Target, an AlpA family transcriptional regulator from Rhodobacterales: MTQLQRLGVNDSTAARMIGVTKAEFLAMVRTGTMPQPRPLGPGILRWRVADLDDALRPPRFEAEEFEP

Starting nanobody: QVQLQESGGGLVQPGGSLRLSCTASESLYDINSMGWYRQISGKERELVARIYIVDSETDYSDSVKGRFTITRDNTKNTVYLQMNSLKRGDTAVYYCNAMKGFGNNIKDIWGQGTQVTVSS

Predicted complex (target, then binder):
């Protein structure tokens, strides 16, 4: 691999990746529709890219996990 | 799981002030908002103030706007409610609340409540 994979993003980049405005993204975070960020330091909040991807997936049911 | 430790209630004269505090036992990673509700005797529990963890945006009930201020300590899992210009109608049990979770696993966590009494 000739380039680093990005693991965490700020609110502006997270919103862009989801396809919404920053204001819409933060409203979704407030209500739990999108995950909370990790606080890495003063004024430094980062969302895991994997968590944003998972938030867009349909809910999984226990029966679906047993019946591949 | 998240436990809430609250303090600061008491007896105060009309026009007086009190400051409530509430500390969550866990990292704020999974906590969406913290705040206070109150239950006035004979009524249902109602929102007083809430602060959202991601951006510190706040909600206040109309009955307390301009008199109460909710703040958060960025270095702790703690929120404060500064209650100024207290009126007899503010007498209630005040409950700390935290909304926790994501997606289909959103839950409310409640403190044990602290009495605030405004009387001459």
């Amino acid at each position: 691999m000739t380039q680093l994979q990005r693991l965490g993003v700020n609110d502006s980049t997270a919103a862009r990746m989801i396809g919404v405005t920053k204001a819409e993204f933060l409203a979704m975070v407030r209500t739990g529709t999108m995950p909370q960020p990790r606080p890495l330091g003063p004024g430094i909040l980062r969302w895991r890219v994997a968590d944003l991807d998972d938030a867009l997936r349909p809910p999984r049911f226990e029966a679906e996990e047993f019946e591949p | 799981q998240v436990q809430l430790q609250e303090s600061g209630g008491g007896l105060v004269q009309p026009g007086g002030s009190l400051r409530l505090s509430c500390t969550a036992s866990e990292s704020l990673y999974d906590i969406n908002s913290m705040g206070w509700y109150r239950q006035i005797s004979g009524k249902e529990r109602e929102l007083v103030a809430r602060i959202y963890i991601v951006d510190s945006e706040t909600d206040y009930s109309d009955s307390v706007k301009g008199r109460f201020t909710i703040t958060r300590d960025n270095t702790k899992n703690t929120v404060y409610l500064q209650m100024n210009s207290l009126k007899r109608g503010d007498t209630a049990v005040y409950y700390c609340n935290a909304m926790k979770g994501f997606g289909n696993n959103i839950k409310d966590i409640w403190g044990q409540g602290t009495q605030v009494t405004v009387s001459s």

The site centres on target residues L26 to P37, a helix and the loop after it. The binder's CDR2 surrounds target R30 with Y52, D55 and E57, while its V54 nestles against target L26, V29, P37 and W47. CDR3 follows target T31 to P35, and CDR1 reaches target Q36. Residues are numbered sequentially along each chain, not by an antibody scheme. All structures and binding effects here are computed, not measured.

## Mutant 1: I106R

What happens when I106R puts a long, positive side chain in CDR3?

Result: Predicted binding is weaker, and the starting design remains the current lead. I106 rests against target G32. Arginine keeps that contact and adds a hydrogen bond to the backbone of target T31, but the bond may not repay the cost of partly removing a charge from water.

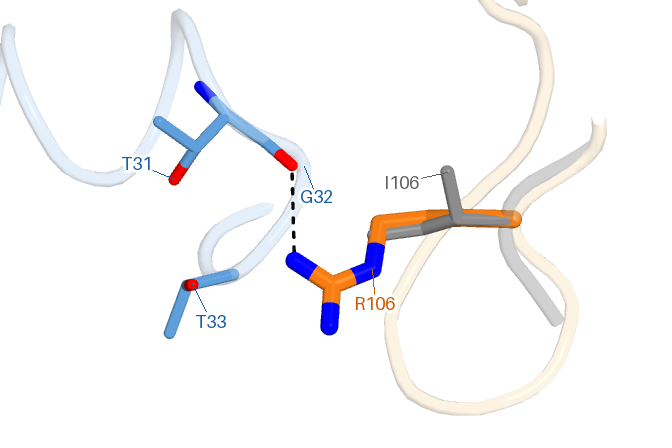
I106R beside target T31, G32 and T33, with the old side chain gray, the new one orange and target residues blue. Dashes in these pictures mark polar contacts in a single prediction; some don't hold up in repeat predictions, and the text doesn't count them.

## Mutant 2: F102L

How does CDR3 respond when F102L trades an aromatic ring for a smaller, branched hydrophobe?

Result: This is a better predicted binder and becomes the current lead. Phenylalanine touches target T33, M34, P35 and A55, whereas leucine touches only M34 and P35. Leucine may simply fit more comfortably, despite its shorter reach.

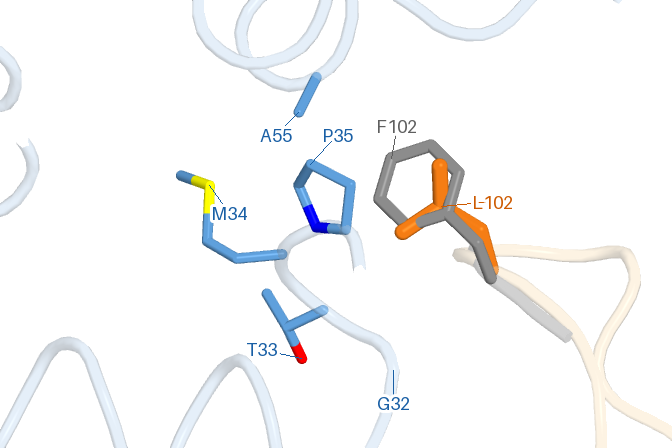
F102L with target T33, M34, P35 and A55.

## Mutant 3: D55R

What does reversing a CDR2 charge with D55R do?

Result: It is expected to hurt badly. D55 forms a salt bridge with target R30, and the mutant has no reliable modelled placement. Replacing an attraction with two neighbouring positive charges is the likely cause.

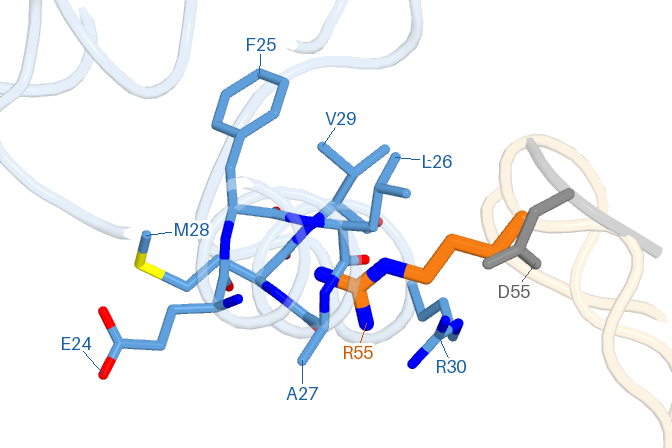
D55R laid onto the earlier design's pose, with target E24 through R30.

## Mutant 4: G101T

What follows when G101T gives a CDR3 glycine a side chain?

Result: Predicted binding is far weaker. G101 only grazes target G32, yet with threonine the binder cannot be placed with confidence. The loop may need a backbone shape that glycine adopts easily.

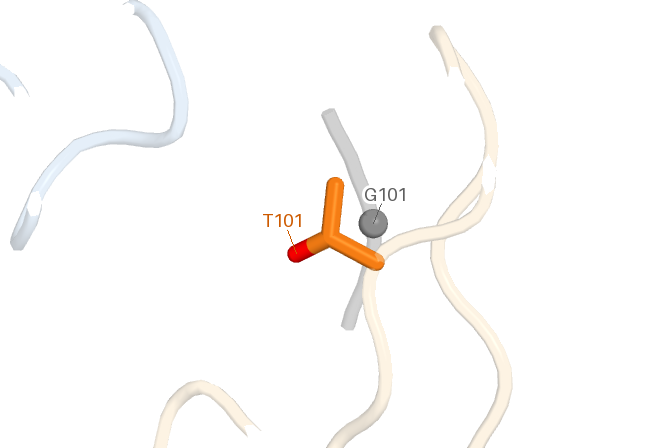
G101T, with no target residue close enough to draw.

## Mutant 5: G103Q

And what of G103Q, which gives another CDR3 glycine a long, polar side chain?

Result: Predicted binding is stronger, so G103Q joins F102L in the current lead. The backbone-to-backbone hydrogen bond with target G32 survives. Glutamine also lies against target T33 and hydrogen bonds to the backbones of target T33 and A55. Its length and amide probably suit these accessible backbone groups.

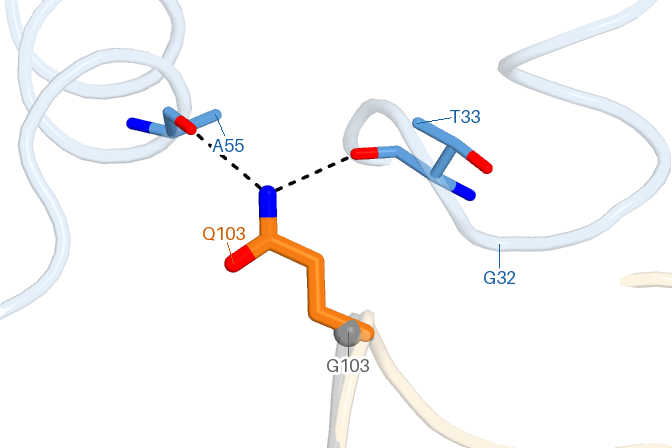
G103Q with target G32, T33 and A55.

## Mutant 6: Y52D

How does Y52D, a small acid in place of a CDR2 ring, fare?

Result: It is a much poorer predicted binder. Y52 lies against target R30. Aspartate does not pair with that arginine: the binder sits differently, with D52 forming a salt bridge to target K22, close to the like charge of target D11. The ring probably helps hold the original arrangement.

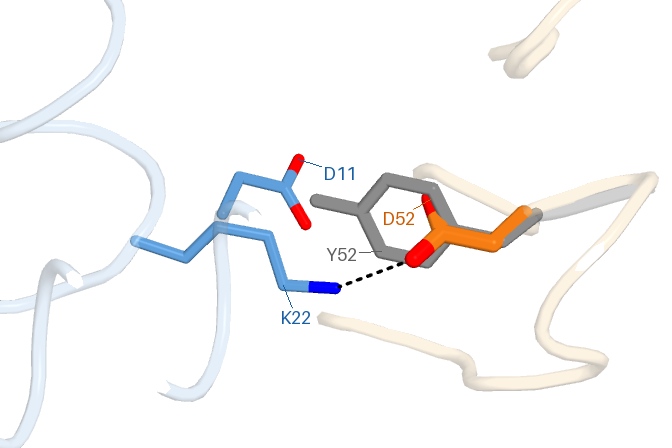
Y52D with target D11 and K22, the old binder laid onto the new pose.

## Mutant 7: Y29H

Does the smaller ring of Y29H matter in CDR1?

Result: Predicted binding is about the same, and the edit is not kept. Either ring only brushes target Q36 and P37, so little seems to be at stake.

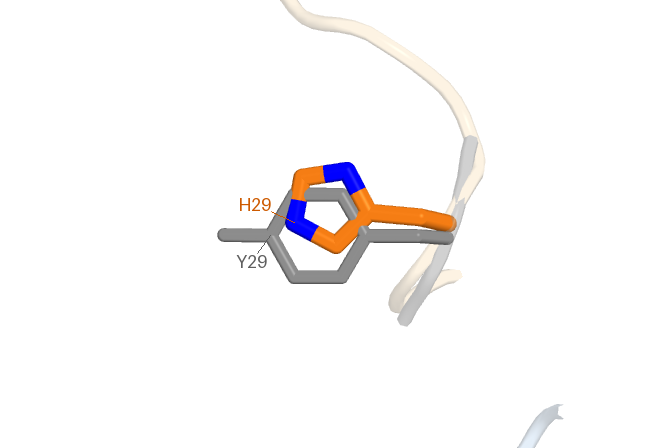
Y29H, with no target residue near enough to show.

## Mutant 8: E57L

What if E57L exchanges a CDR2 acid for a hydrophobe?

Result: Predicted binding hardly moves, and the current lead stands. Both side chains lean on target R30, suggesting that this position supplies surface more than charge.

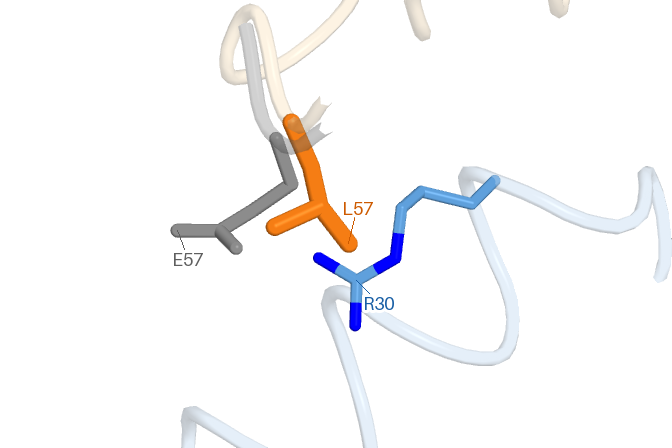
E57L beside target R30.

## Mutant 9: Y52W, D55Y, L102Q

How do Y52W and D55Y in CDR2 combine with L102Q in CDR3?

Result: Together they are expected to hurt greatly, and no dependable pose emerges. The edits enlarge the ring beside target R30, remove the salt bridge to it, and put a polar group where leucine meets target M34 and P35. Any of these could contribute.

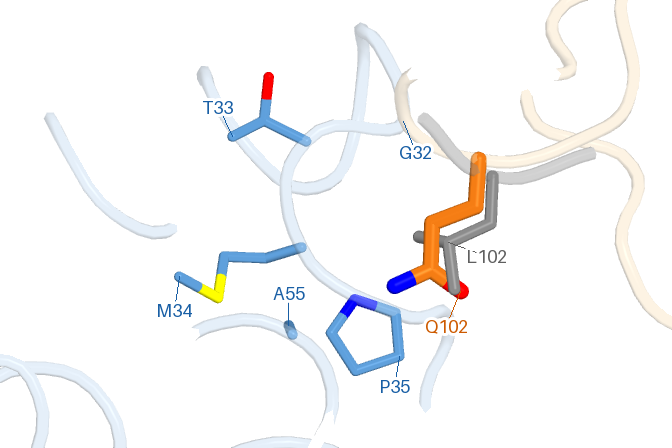
L102Q with target G32 through P35 and A55.

## Mutant 10: N104R

What does a positive charge from N104R do in CDR3?

Result: Predicted binding is essentially unchanged, so N104 stays. Neither side chain makes lasting contact with the target, which probably explains the indifference.

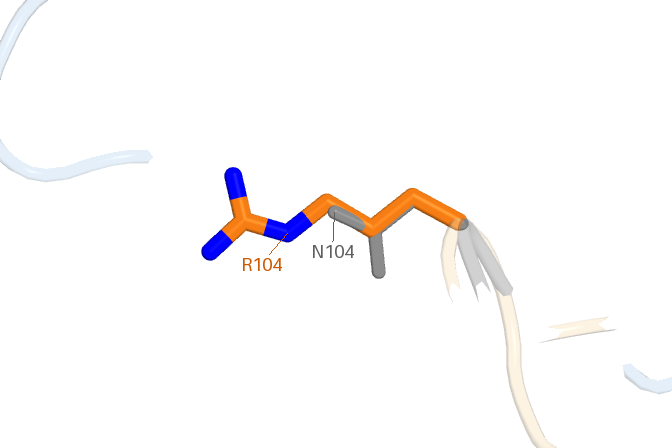
N104R, with no target residue within drawing range.

## Mutant 11: D30Y

What comes of D30Y, an acid-to-aromatic edit in CDR1?

Result: This is a comparable predicted binder and is not adopted. D30 skims target Q36, while tyrosine finds no steady partner. Nearby, binder Y29 settles against target P39 and L45, and binder N32 exchanges its hydrogen bond to target Q36 for packing. These changes may offset one another.

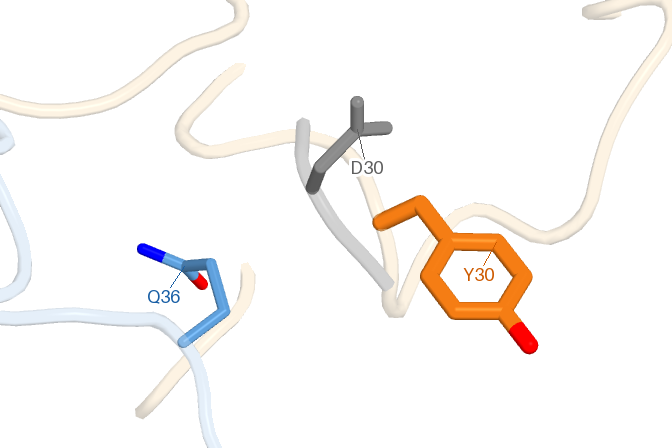
D30Y with target Q36.

## Mutant 12: I106S

How does a small, polar side chain, I106S, serve CDR3?

Result: Predicted binding is much weaker. Serine loses the contact with target G32, while binder M99 parts from target T31 and binder L102 from target M34. Since arginine also fares worse here, isoleucine's compact hydrophobic bulk may brace the loop.

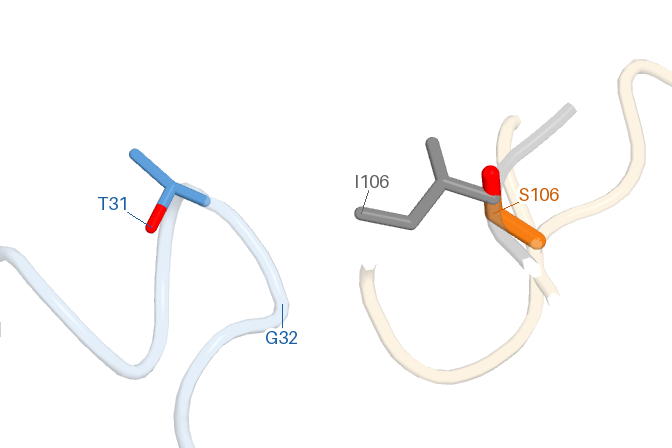
I106S with target T31 and G32.

## Mutant 13: N32M, D55V, M99D

What happens when N32M, D55V and M99D alter every CDR at once?

Result: The mutant is a far poorer predicted binder, with no trustworthy placement. It gives up the side chains that hydrogen bond to target Q36, pair with target R30 and cover target T31. Their separate effects cannot be untangled.

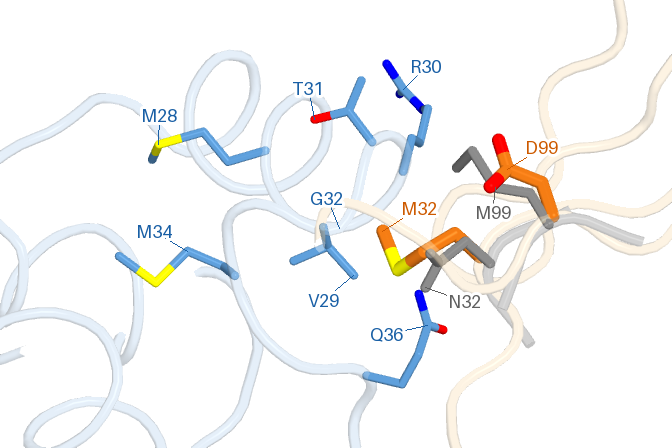
N32M and M99D laid onto the earlier design's pose, with target M28 through G32, M34 and Q36.

## Mutant 14: D30Q, N32H, I106L

What about D30Q and N32H in CDR1, with I106L in CDR3?

Result: The combination is expected to hurt considerably, and the pose shifts. In place of N32's hydrogen bond to target Q36, H32 bonds to the backbones of target V29 and R30 and presses against R30 and Q36. Binder Q30 grazes target P39, and binder Y29 reaches target P42 and G43. Meanwhile, binder M99, L102 and L106 lose their hold on target T31, M34, P35 and G32. CDR1 appears to gain at CDR3's expense, though no single edit can be blamed.

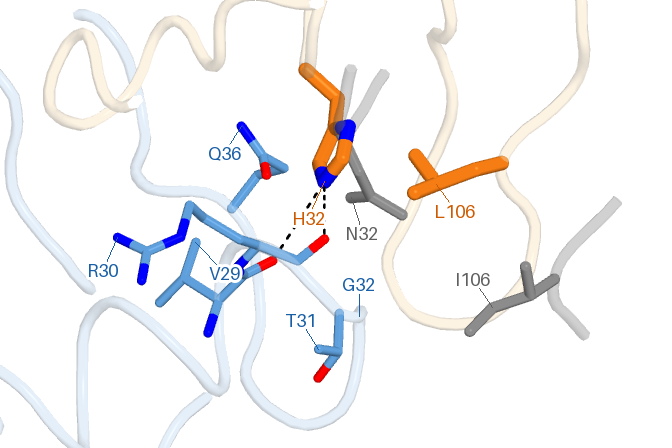
N32H and I106L with target V29 through G32 and Q36.

## Mutant 15: N32D

N32D keeps a CDR1 side chain's shape but makes it negative. Does that matter?

Result: Predicted binding is far weaker. N32 hydrogen bonds to target Q36, whereas the mutant has no convincing pose. Aspartate's side chain cannot donate a hydrogen bond, and its charge may sit poorly near the target's backbone carbonyls.

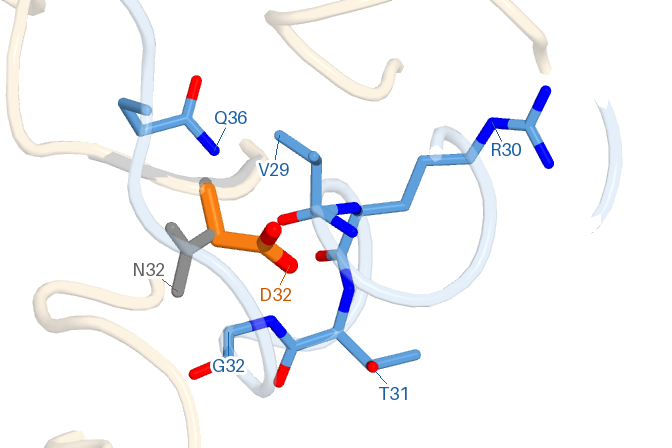
N32D laid onto the earlier design's pose, with target V29 through G32 and Q36.

## Mutant 16: I31A

What does trimming a CDR1 side chain with I31A do?

Result: Predicted binding stays roughly level, and I31 is retained. Both residues merely skim target Q36. Binder N32 loses its hydrogen bond to that residue and binder I106 its contact with target G32; the contacts do not explain why this costs so little.

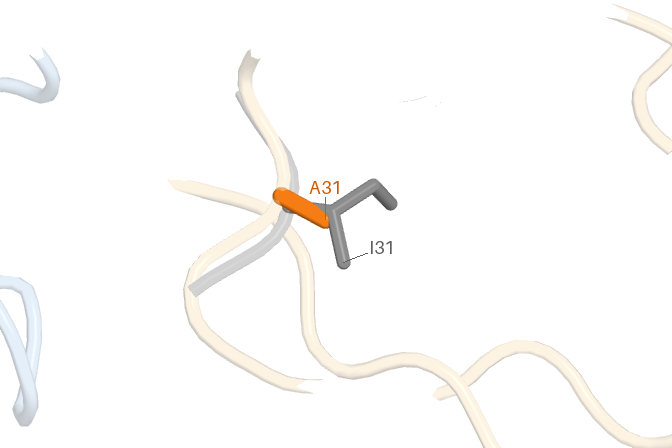
I31A, with no target residue close enough to appear.

## Mutant 17: Y29H, I53M, E57L

How does Y29H in CDR1 behave alongside I53M and E57L in CDR2?

Result: The set is expected to help, and all three enter the current lead. H29 now rests on target P39, where tyrosine only brushed target Q36 and P37. Like their predecessors, M53 grazes target Q36 and L57 leans on target R30. Binder N32 switches from hydrogen bonding to packing against target Q36. Y29H and E57L are each neutral alone, but I53M is never tried alone, so the gain could come from it or from the combination.

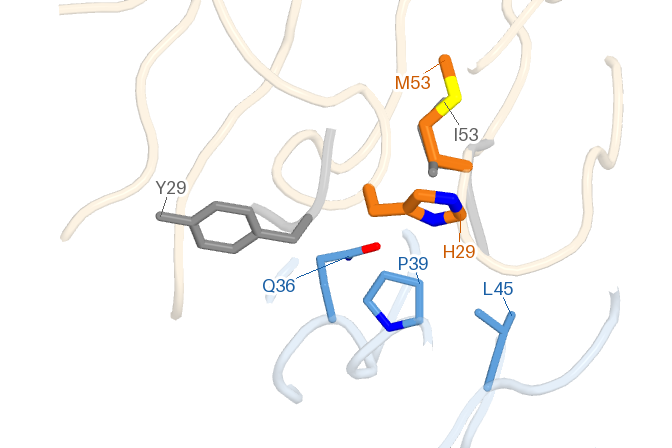
Y29H and I53M with target Q36, P39 and L45.

## Mutant 18: N32D

How does N32D fare in this new background?

Result: Again it makes a much poorer predicted binder that cannot be placed reliably. Here N32 only packs against target Q36, so the added charge is a likelier explanation than a lost hydrogen bond to that residue.

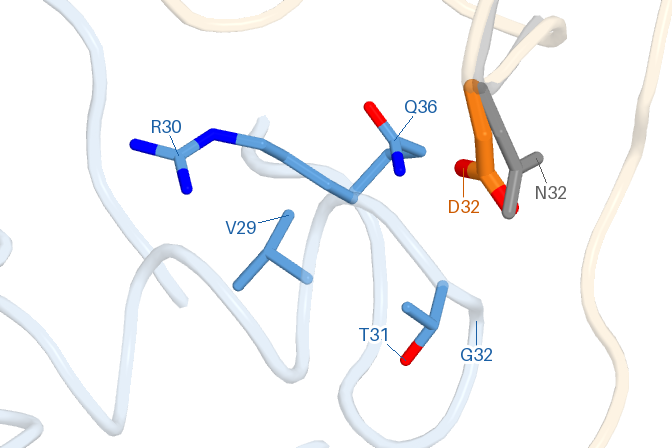
N32D overlaid on the earlier design's pose, beside target V29 through G32 and Q36.

## Mutant 19: Y52F, G101L, L102N

What results from Y52F in CDR2, with G101L and L102N in CDR3?

Result: Predicted binding is far weaker, with no clear pose. The ring against target R30 loses its hydroxyl, the glycine near target G32 gains bulk, and the hydrophobe on target M34 and P35 turns polar. G101T makes the glycine edit a suspect, but nothing isolates it here.

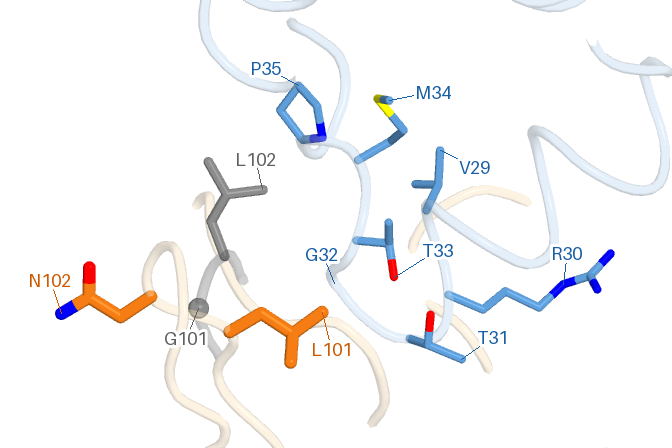
L102N and G101L laid onto the earlier design's pose, with target V29 through P35.

## What this target wants

The best design is mutant 17, carrying Y29H, I53M, E57L, F102L and G103Q: QVQLQESGGGLVQPGGSLRLSCTASESLHDINSMGWYRQISGKERELVARIYMVDSLTDYSDSVKGRFTITRDNTKNTVYLQMNSLKRGDTAVYYCNAMKGLQNNIKDIWGQGTQVTVSS

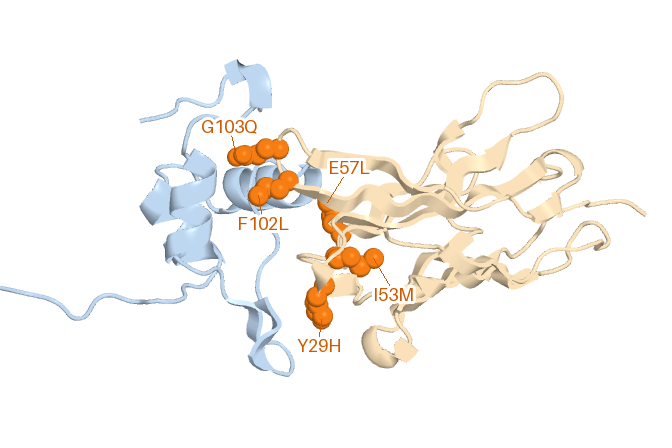
The final complex, with the target pale blue, the binder pale orange and side chains that differ from the start as orange spheres.

It is a far better predicted binder than the start, with a confidently modelled interface in which binder N104 also meets target F61.

Around target R30, the predictions favor an aromatic ring at binder position 52 and an acid at 55, while 57 accepts glutamate or leucine. Along the target's loop, they favor leucine at 102 against target M34 and P35, glutamine at 103 for hydrogen bonds to the target's backbone, and isoleucine at 106 beside target G32. Binder V54 and M99 supply hydrophobic packing, though neither is edited alone. Position 32 appears to suit neutral asparagine, while 29, 30, 31 and 104 tolerate the single edits tried.

The predictions argue against a positive charge at binder position 55, aspartate at 32 or 52, added bulk at G101, and a small polar or positive residue at 106.